The starting design is a 65-residue minibinder that lays two helices against a mostly helical face of its target, ribonuclease VapC from Planctomycetota. All structures and binding outcomes here are computed predictions, with no experimental measurement behind them.

Target, possibly one domain of the protein: MIVVDASVAAKWLLPEAGEQEAQALLDSEERLAAPESIRIEVAGAVIKRYRSGKLEETDARSRCAFWQSLIDSRLQLFPVEALFDRAMALAFQLKHGLPDCLYLAAAGDIGAGLITADRTLFERGKAVHERITLLAGVDPH

Starting binder: MREELWRENREALKEFREALRELVAEGKIGRSGYYELYAEAIREARETGDLEEVVREYIRKIEEV

Predicted starting complex, target first:
Amino acid sequence: MIVVDASVAAKWLLPEAGEQEAQALLDSEERLAAPESIRIEVAGAVIKRYRSGKLEETDARSRCAFWQSLIDSRLQLFPVEALFDRAMALAFQLKHGLPDCLYLAAAGDIGAGLITADRTLFERGKAVHERITLLAGVDPH
Amino acid sequence: MREELWRENREALKEFREALRELVAEGKIGRSGYYELYAEAIREARETGDLEEVVREYIRKIEEV
Repeated sequence: MIVVDASVAAKWLLPEAGEQEAQALLDSEERLAAPESIRIEVAGAVIKRYRSGKLEETDARSRCAFWQSLIDSRLQLFPVEALFDRAMALAFQLKHGLPDCLYLAAAGDIGAGLITADRTLFERGKAVHERITLLAGVDPH
Repeated sequence: MREELWRENREALKEFREALRELVAEGKIGRSGYYELYAEAIREARETGDLEEVVREYIRKIEEV
């Protein structure tokens, strides 16, 4: 089982650098897990692009529908309530944002690896989680 | 639980995504077509309760094009 964060999941429906690597993870035999907050984070990224004029409404709606279908068919979600206290402790320990620390808390609780496309989370998370991996292909250089 | 049933069908869903990506690569549908077809199949499967049957029907239709 592998925990993925919003930076990885967003690449499934908002293609950028690392799209092929994120797709390979989606198609792997690995069980994928995340905090339930990922639901809002990824949908929020689509809505932000709609609000800024980068996506038309019909396109943004189709991407949100796809995201909901992936949540329903591919991800195991964990309640934020069950992760909150450990995530808070990690946020103070690492001086890092609470939403990102939910991913570290989830990976720690279930004894899973964590894959992220966020270099800051990768670099800081190493201090508390051995099995943290930066998604390949996210640094074009 | 319904989420456990969906997990048991991961191989069928992977095949469906692969077929849709192939259509995108061939220029037969756009990325929005991929998103819409996948979401439609999942909605239909929730209504019928048989994910594998629905997905196989969609794959068969795709291969006829």

Binder helix 1 runs past target Gln23, Leu26, Asp27 and Arg74, while helix 2 mainly follows the target from Asp59 to Ser73. Each mutant is made from, and compared with, the parent sequence, meaning the best design so far.

R21I replaces binder Arg21 in helix 1, which rests against target Gln23 and forms a salt bridge with Asp27. With this swap in place, predicted binding is far worse. The mutant cannot be placed reliably on the target, so its contacts are unknown. Isoleucine has no charge to offer Asp27, which may be the cause.

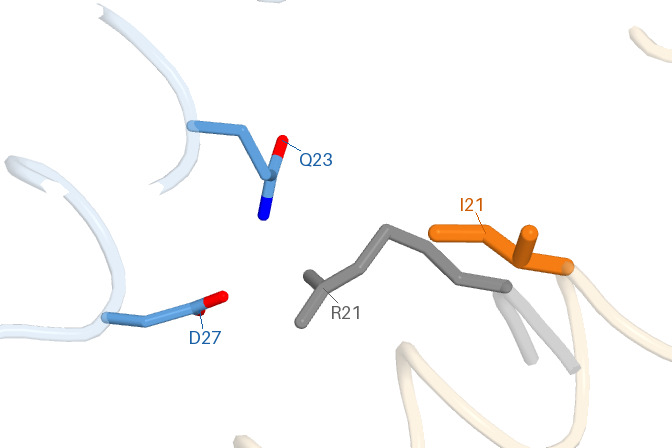
R21I beside target Gln23 and Asp27, with the old side chain gray, the new one orange and target residues blue. Only one of the repeated predictions is pictured each time, with dashes for its possible hydrogen bonds; some don't hold up in repeat predictions, and the text doesn't count them.

R31I changes binder Arg31 in helix 2, which touches target Pro15 and pairs with Glu19. This mutant is predicted to bind far worse than the parent sequence. No dependable arrangement of the complex emerges. Losing the charge pair may contribute, as may the way isoleucine branches close to the helix backbone.

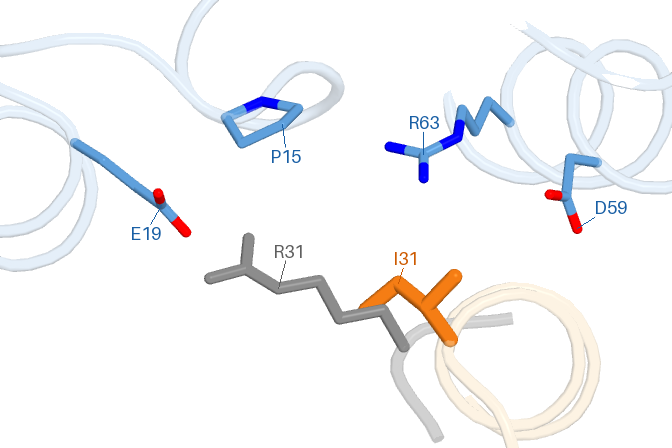
R31I with target Pro15, Glu19, Asp59 and Arg63.

R2S/E11R alters binder Arg2 in the opening loop and Glu11 in helix 1, neither in steady contact with the target. The predicted effect on binding is positive, and both swaps enter the parent sequence. Neither new residue makes a steady contact at this stage, so the contacts do not explain the gain, and neither swap can be credited alone.

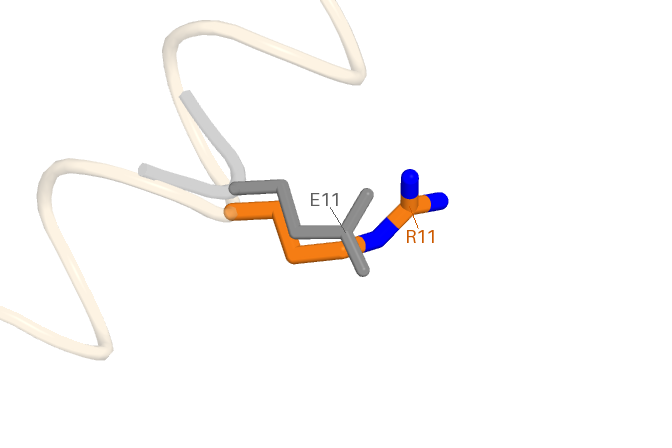
E11R, with no target residue near enough to draw.

E3D shortens binder Glu3 in helix 1, which only grazes target Arg31. The swap is expected to leave complex formation about the same, and it is not kept. Asp3 forms a salt bridge with that arginine, while binder Arg10 loses a hydrogen bond to the backbone of target Ser28. The two changes may cancel.

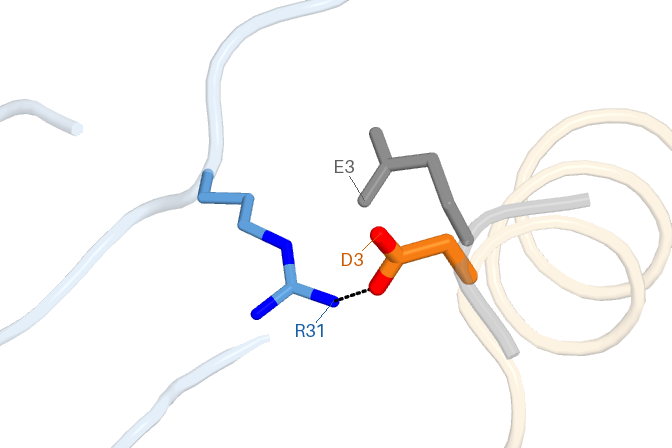
E3D beside target Arg31.

W6E/Y35P replaces two binder aromatics: Trp6 in helix 1, which leans on target Arg31, and Tyr35 in helix 2, which sits among target Leu13, Ser62, Arg63 and Phe66. Relative to the parent sequence, predicted binding deteriorates sharply. The binder's position becomes uncertain. Proline lacks the backbone NH that a helix relies on and could distort helix 2, though its share of the loss is not isolated.

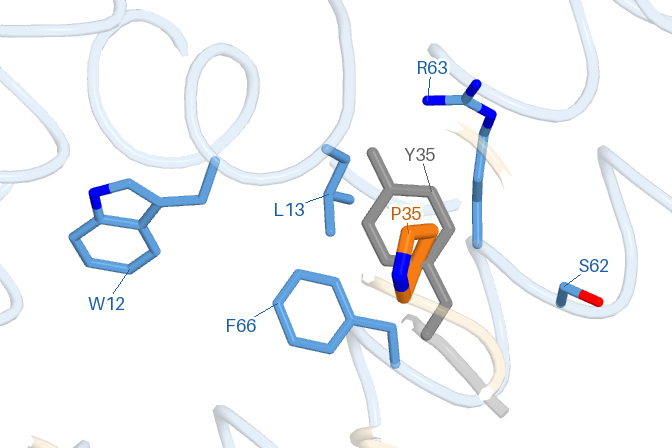
Y35P with target Trp12, Leu13, Ser62, Arg63 and Phe66.

E18A trims binder Glu18, a helix 1 residue with no lasting target contact in the parent sequence. With alanine in place, modelled binding is about the same, and Glu18 stays. Ala18 finds no partner either, suggesting that this side chain contributes little to the interface.

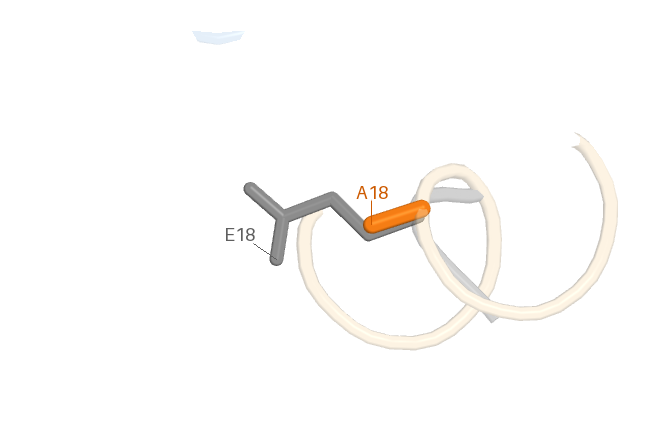
E18A, with no target residue within drawing range.

R31L exchanges binder Arg31, salt-bridged to target Glu19, for leucine. The mutant is predicted to bind worse and is dropped. Leu31 has no steady hold on the target, and binder Arg10 loses its contacts with target Ser28 and Glu29. Leucine suits helices well, so its loss alongside that of isoleucine points to the missing positive charge.

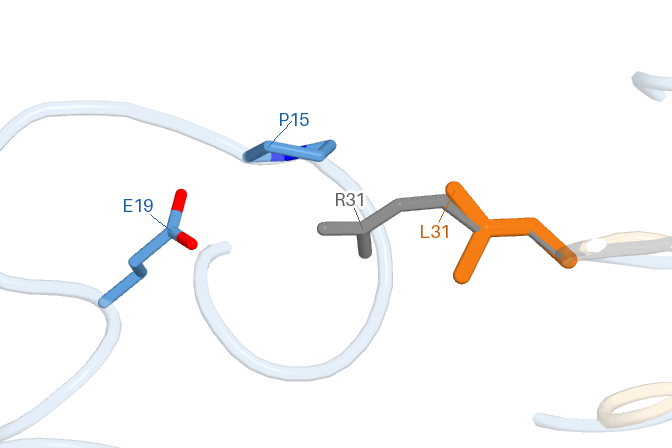
R31L near target Pro15 and Glu19.

R21Q puts a neutral amide in place of binder Arg21, the partner of target Gln23 and Asp27. The computed effect on binding is negative. Gln21 only brushes Gln23, and the salt bridge is gone, although binder Ser32 gains a hydrogen bond to target Ser62. Polarity alone apparently cannot replace arginine's charge and reach.

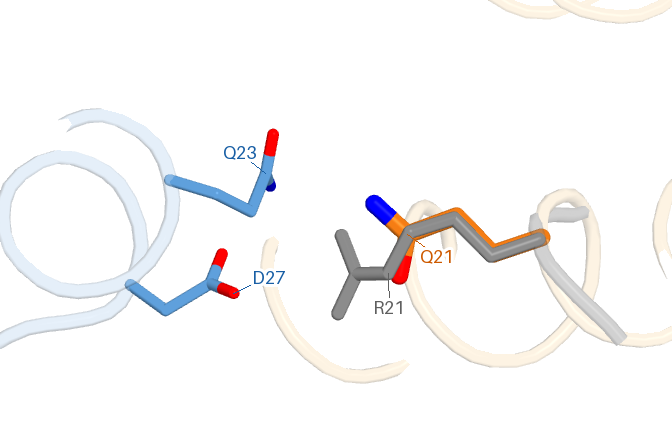
R21Q beside target Gln23 and Asp27.

Y38T changes binder Tyr38 in helix 2, which lies across target Phe66, Ser69 and Leu70 and hydrogen-bonds to Ser73. The swap is predicted to strongly disfavor complex formation. Thr38 reaches only Phe66, and helix 1 contacts shift, with binder Trp6 moving from target Arg31 to Ser73. Threonine is probably too small to cover this partly hydrophobic patch.

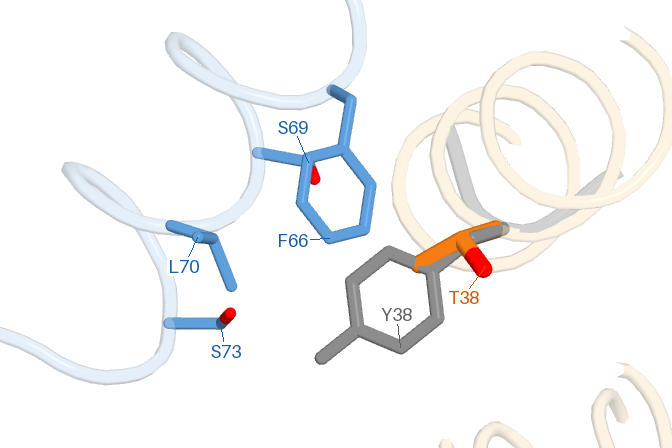
Y38T with target Phe66, Ser69, Leu70 and Ser73.

R17S replaces binder Arg17 in helix 1, which lies against target Leu26, hydrogen-bonds to its backbone and pairs with Asp27, close to the like charge of target Arg74. Predicted binding falls far below that of the parent sequence. Ser17 scarcely reaches Asp27, while binder Trp6 and Leu13 gain contact with Arg74. Serine seems too short to engage this surface, whatever repulsion it relieves.

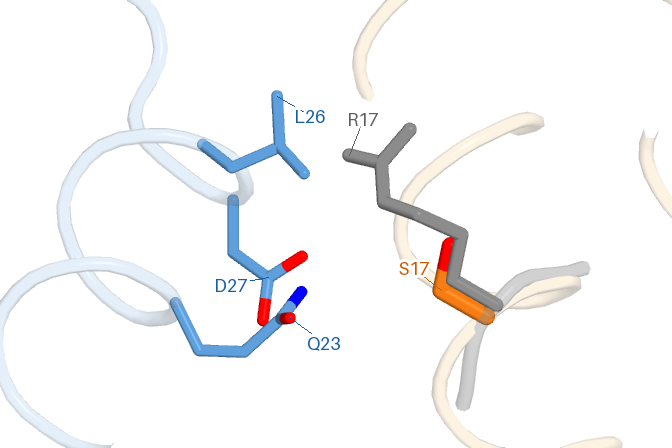
R17S near target Gln23, Leu26 and Asp27.

Y34F/R43F alters helix 2 at binder Tyr34, which rests on target Phe66, and binder Arg43, which skims target Ala65. With both swaps in place, predicted binding is far worse. Phe34 still meets Phe66, but Phe43 has no steady partner. Binder Tyr38 loses its hydrogen bond to target Ser73, and binder Arg46 its packing against target Asp72. This mutant alone cannot separate the two swaps.

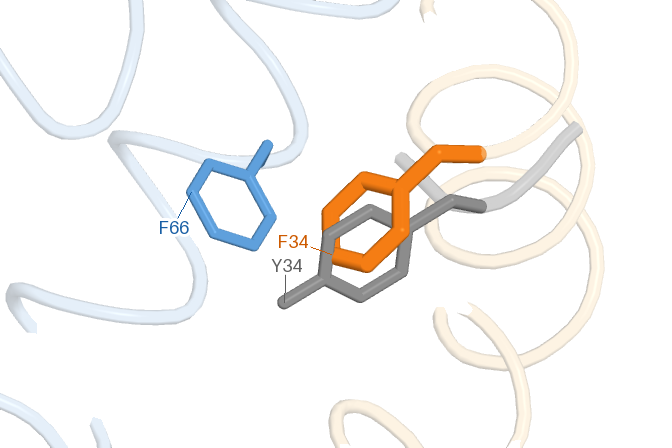
Y34F beside target Phe66.

Y35T/Y38Q replaces binder Tyr35 and Tyr38, which share target Phe66 and between them cover Leu13, Ser62, Arg63, Ser69 and Leu70. The mutant is predicted to bind far worse. It has no well-defined position on the target. Smaller polar side chains probably cannot supply the broad packing surface of the rings, consistent with Y38T.

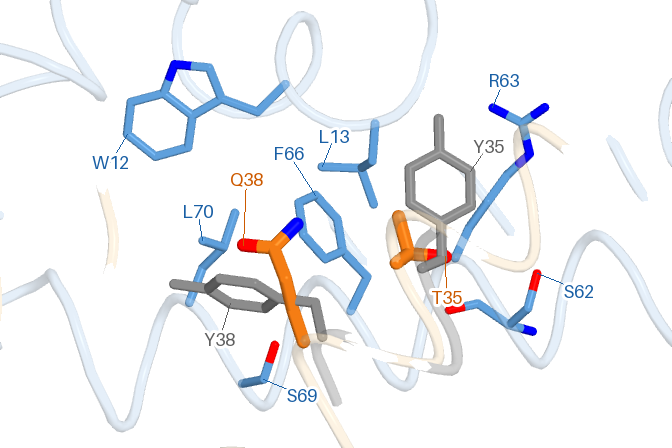
Y35T/Y38Q laid onto the earlier design's pose, with target Trp12, Leu13, Ser62, Arg63, Phe66, Ser69 and Leu70.

R43F on its own changes binder Arg43, with its glancing contact to target Ala65. The predicted effect on binding is negative. Phe43 again makes no steady contact, and binder Arg10 loses its bond to the target Ser28 backbone. A hydrophobic ring may be ill suited to this edge of the interface. The loss is milder than with Y34F/R43F, suggesting that removing the Tyr34 hydroxyl adds a cost there.

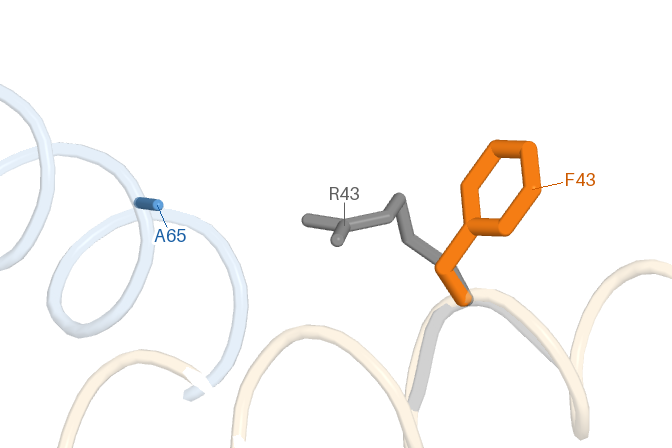
R43F near target Ala65.

R21S puts a short hydroxyl side chain where binder Arg21 reaches target Gln23 and Asp27. The swap is expected to strongly disfavor complex formation. Ser21 holds neither residue, and the salt bridge between binder Arg31 and target Glu19 also disappears. Isoleucine, glutamine and serine all lack a long, positively charged side chain, a plausible common reason for their losses.

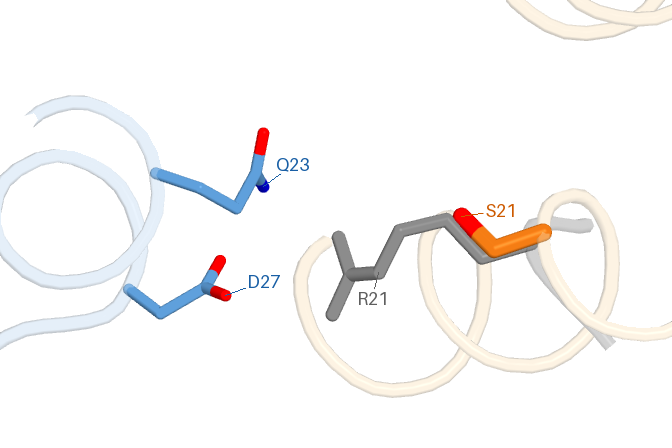
R21S with target Gln23 and Asp27.

R17K/Y34R changes binder Arg17, which engages target Leu26 and Asp27, and binder Tyr34, which touches target Phe66. Against the parent sequence, modelled binding deteriorates greatly. The complex is too uncertain for contacts to be read. Lysine keeps the charge with different hydrogen-bond geometry, and Arg34 brings a charge to an aromatic contact; either or both could be responsible.

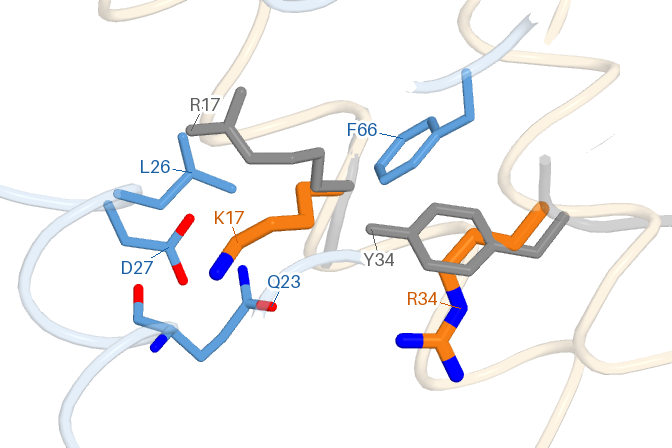
R17K/Y34R laid onto the earlier design's pose, with target Gln23, Leu26, Asp27 and Phe66.

W6H puts a smaller, more polar ring in place of binder Trp6, which lies against target Arg31. With histidine there, predicted binding is better, and W6H joins the parent sequence. His6 makes no steady contact. Binder Arg10 lets go of target Ser28 and Glu29 and now sits near the like charge of target Arg31. These contacts do not account for the improvement.

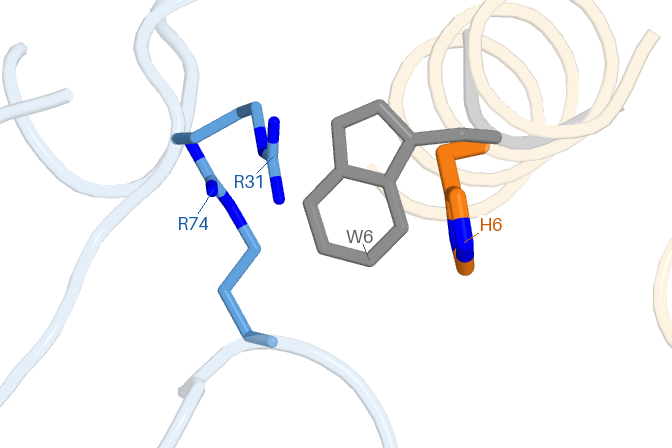
W6H near target Arg31 and Arg74.

R10V replaces binder Arg10 in helix 1, which touches target Arg74 and holds its positive charge near both that residue and target Arg31. This mutant is predicted to bind far better and becomes the parent sequence. Val10 nestles against target Glu29 and Arg74. Binder His6 now hydrogen-bonds to the Glu29 backbone and rests on target Arg31, which also bonds to the backbone of binder Met1.

Removing the repulsion probably lets the start of helix 1 settle onto the target's loop. The gain comes even though binder Arg21 leaves target Gln23, and binder Ser32 and Tyr38 lose their hydrogen bonds to target Asp59 and Ser73, respectively.

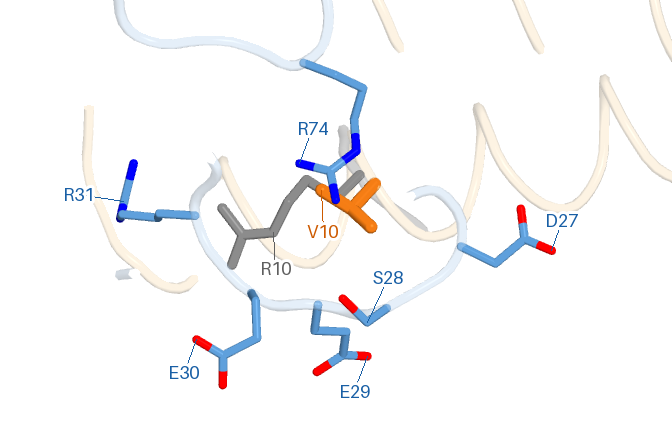
R10V with target Asp27, Ser28, Glu29, Glu30, Arg31 and Arg74.

R17H/S32T changes binder Arg17, still engaged with target Leu26 and Asp27 near Arg74, and binder Ser32 in helix 2, now hydrogen-bonded to target Ser62. The predicted effect on binding is roughly neutral, and neither swap is kept. His17 meets target Phe66 instead, while Thr32 only grazes Asp59 and Ser62. Binder Arg21 and Tyr38 regain their contacts with target Gln23 and Ser73, and binder Glu36 leaves Ser62. The ring's new packing and the restored contacts may offset what is lost.

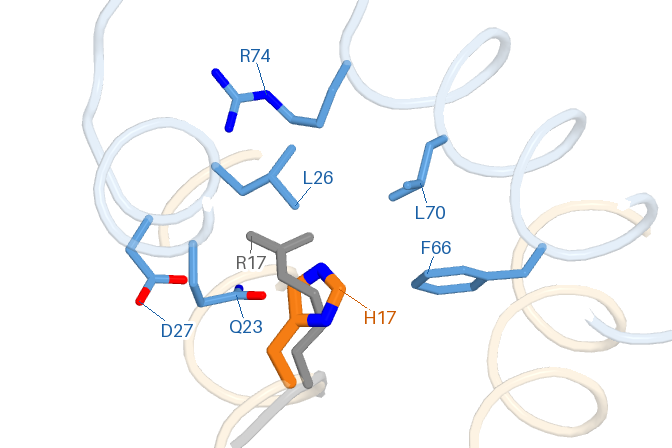
R17H with target Gln23, Leu26, Asp27, Phe66, Leu70 and Arg74.

The best design overall carries R2S/W6H/R10V/E11R. It is predicted to bind far better than the start, with a confidently modelled interface.

Final binder: MSEELHRENVRALKEFREALRELVAEGKIGRSGYYELYAEAIREARETGDLEEVVREYIRKIEEV

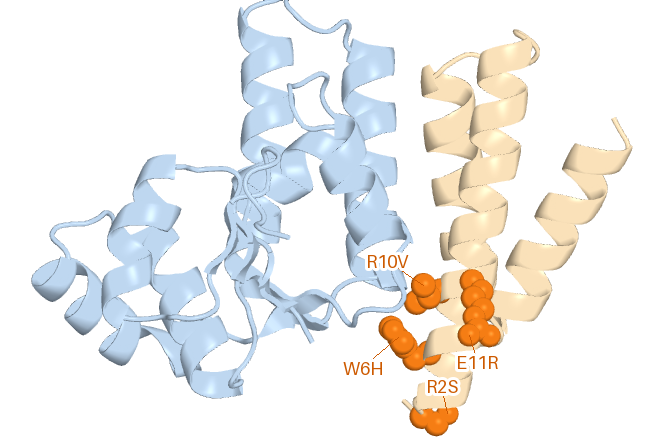
The whole final complex, with the target pale blue, the binder pale orange and side chains that differ from the start as orange spheres.

Against this target, the predictions favor large aromatic side chains on binder helix 2, with Tyr35 and Tyr38 covering target Phe66 and its neighbors. The Tyr38 ring seems to matter more than its hydrogen bond, which the final design lacks. Binder Ala39, Ile42 and Arg46 extend this face to a salt bridge with target Asp72, though no mutant tests them.

On helix 1, the predictions favor a compact, uncharged residue such as valine at binder position 10, near target Arg31 and Arg74, and histidine over tryptophan at position 6. In the final model, binder Glu3 and Arg11 add complementary charges opposite target Arg31 and Glu29. Binder position 17 appears to need enough size to reach the target: arginine serves, and histidine is tolerated alongside S32T.

Arginine is also favored at binder positions 21 and 31, although their earlier salt bridges to target Asp27 and Glu19 are not evident in the final model, so the reason remains tentative. The predictions argue against neutral replacements at those two positions, serine at 17, phenylalanine at 43, small residues or proline in place of the central tyrosines, and a positive charge at position 10 beside the target's arginines.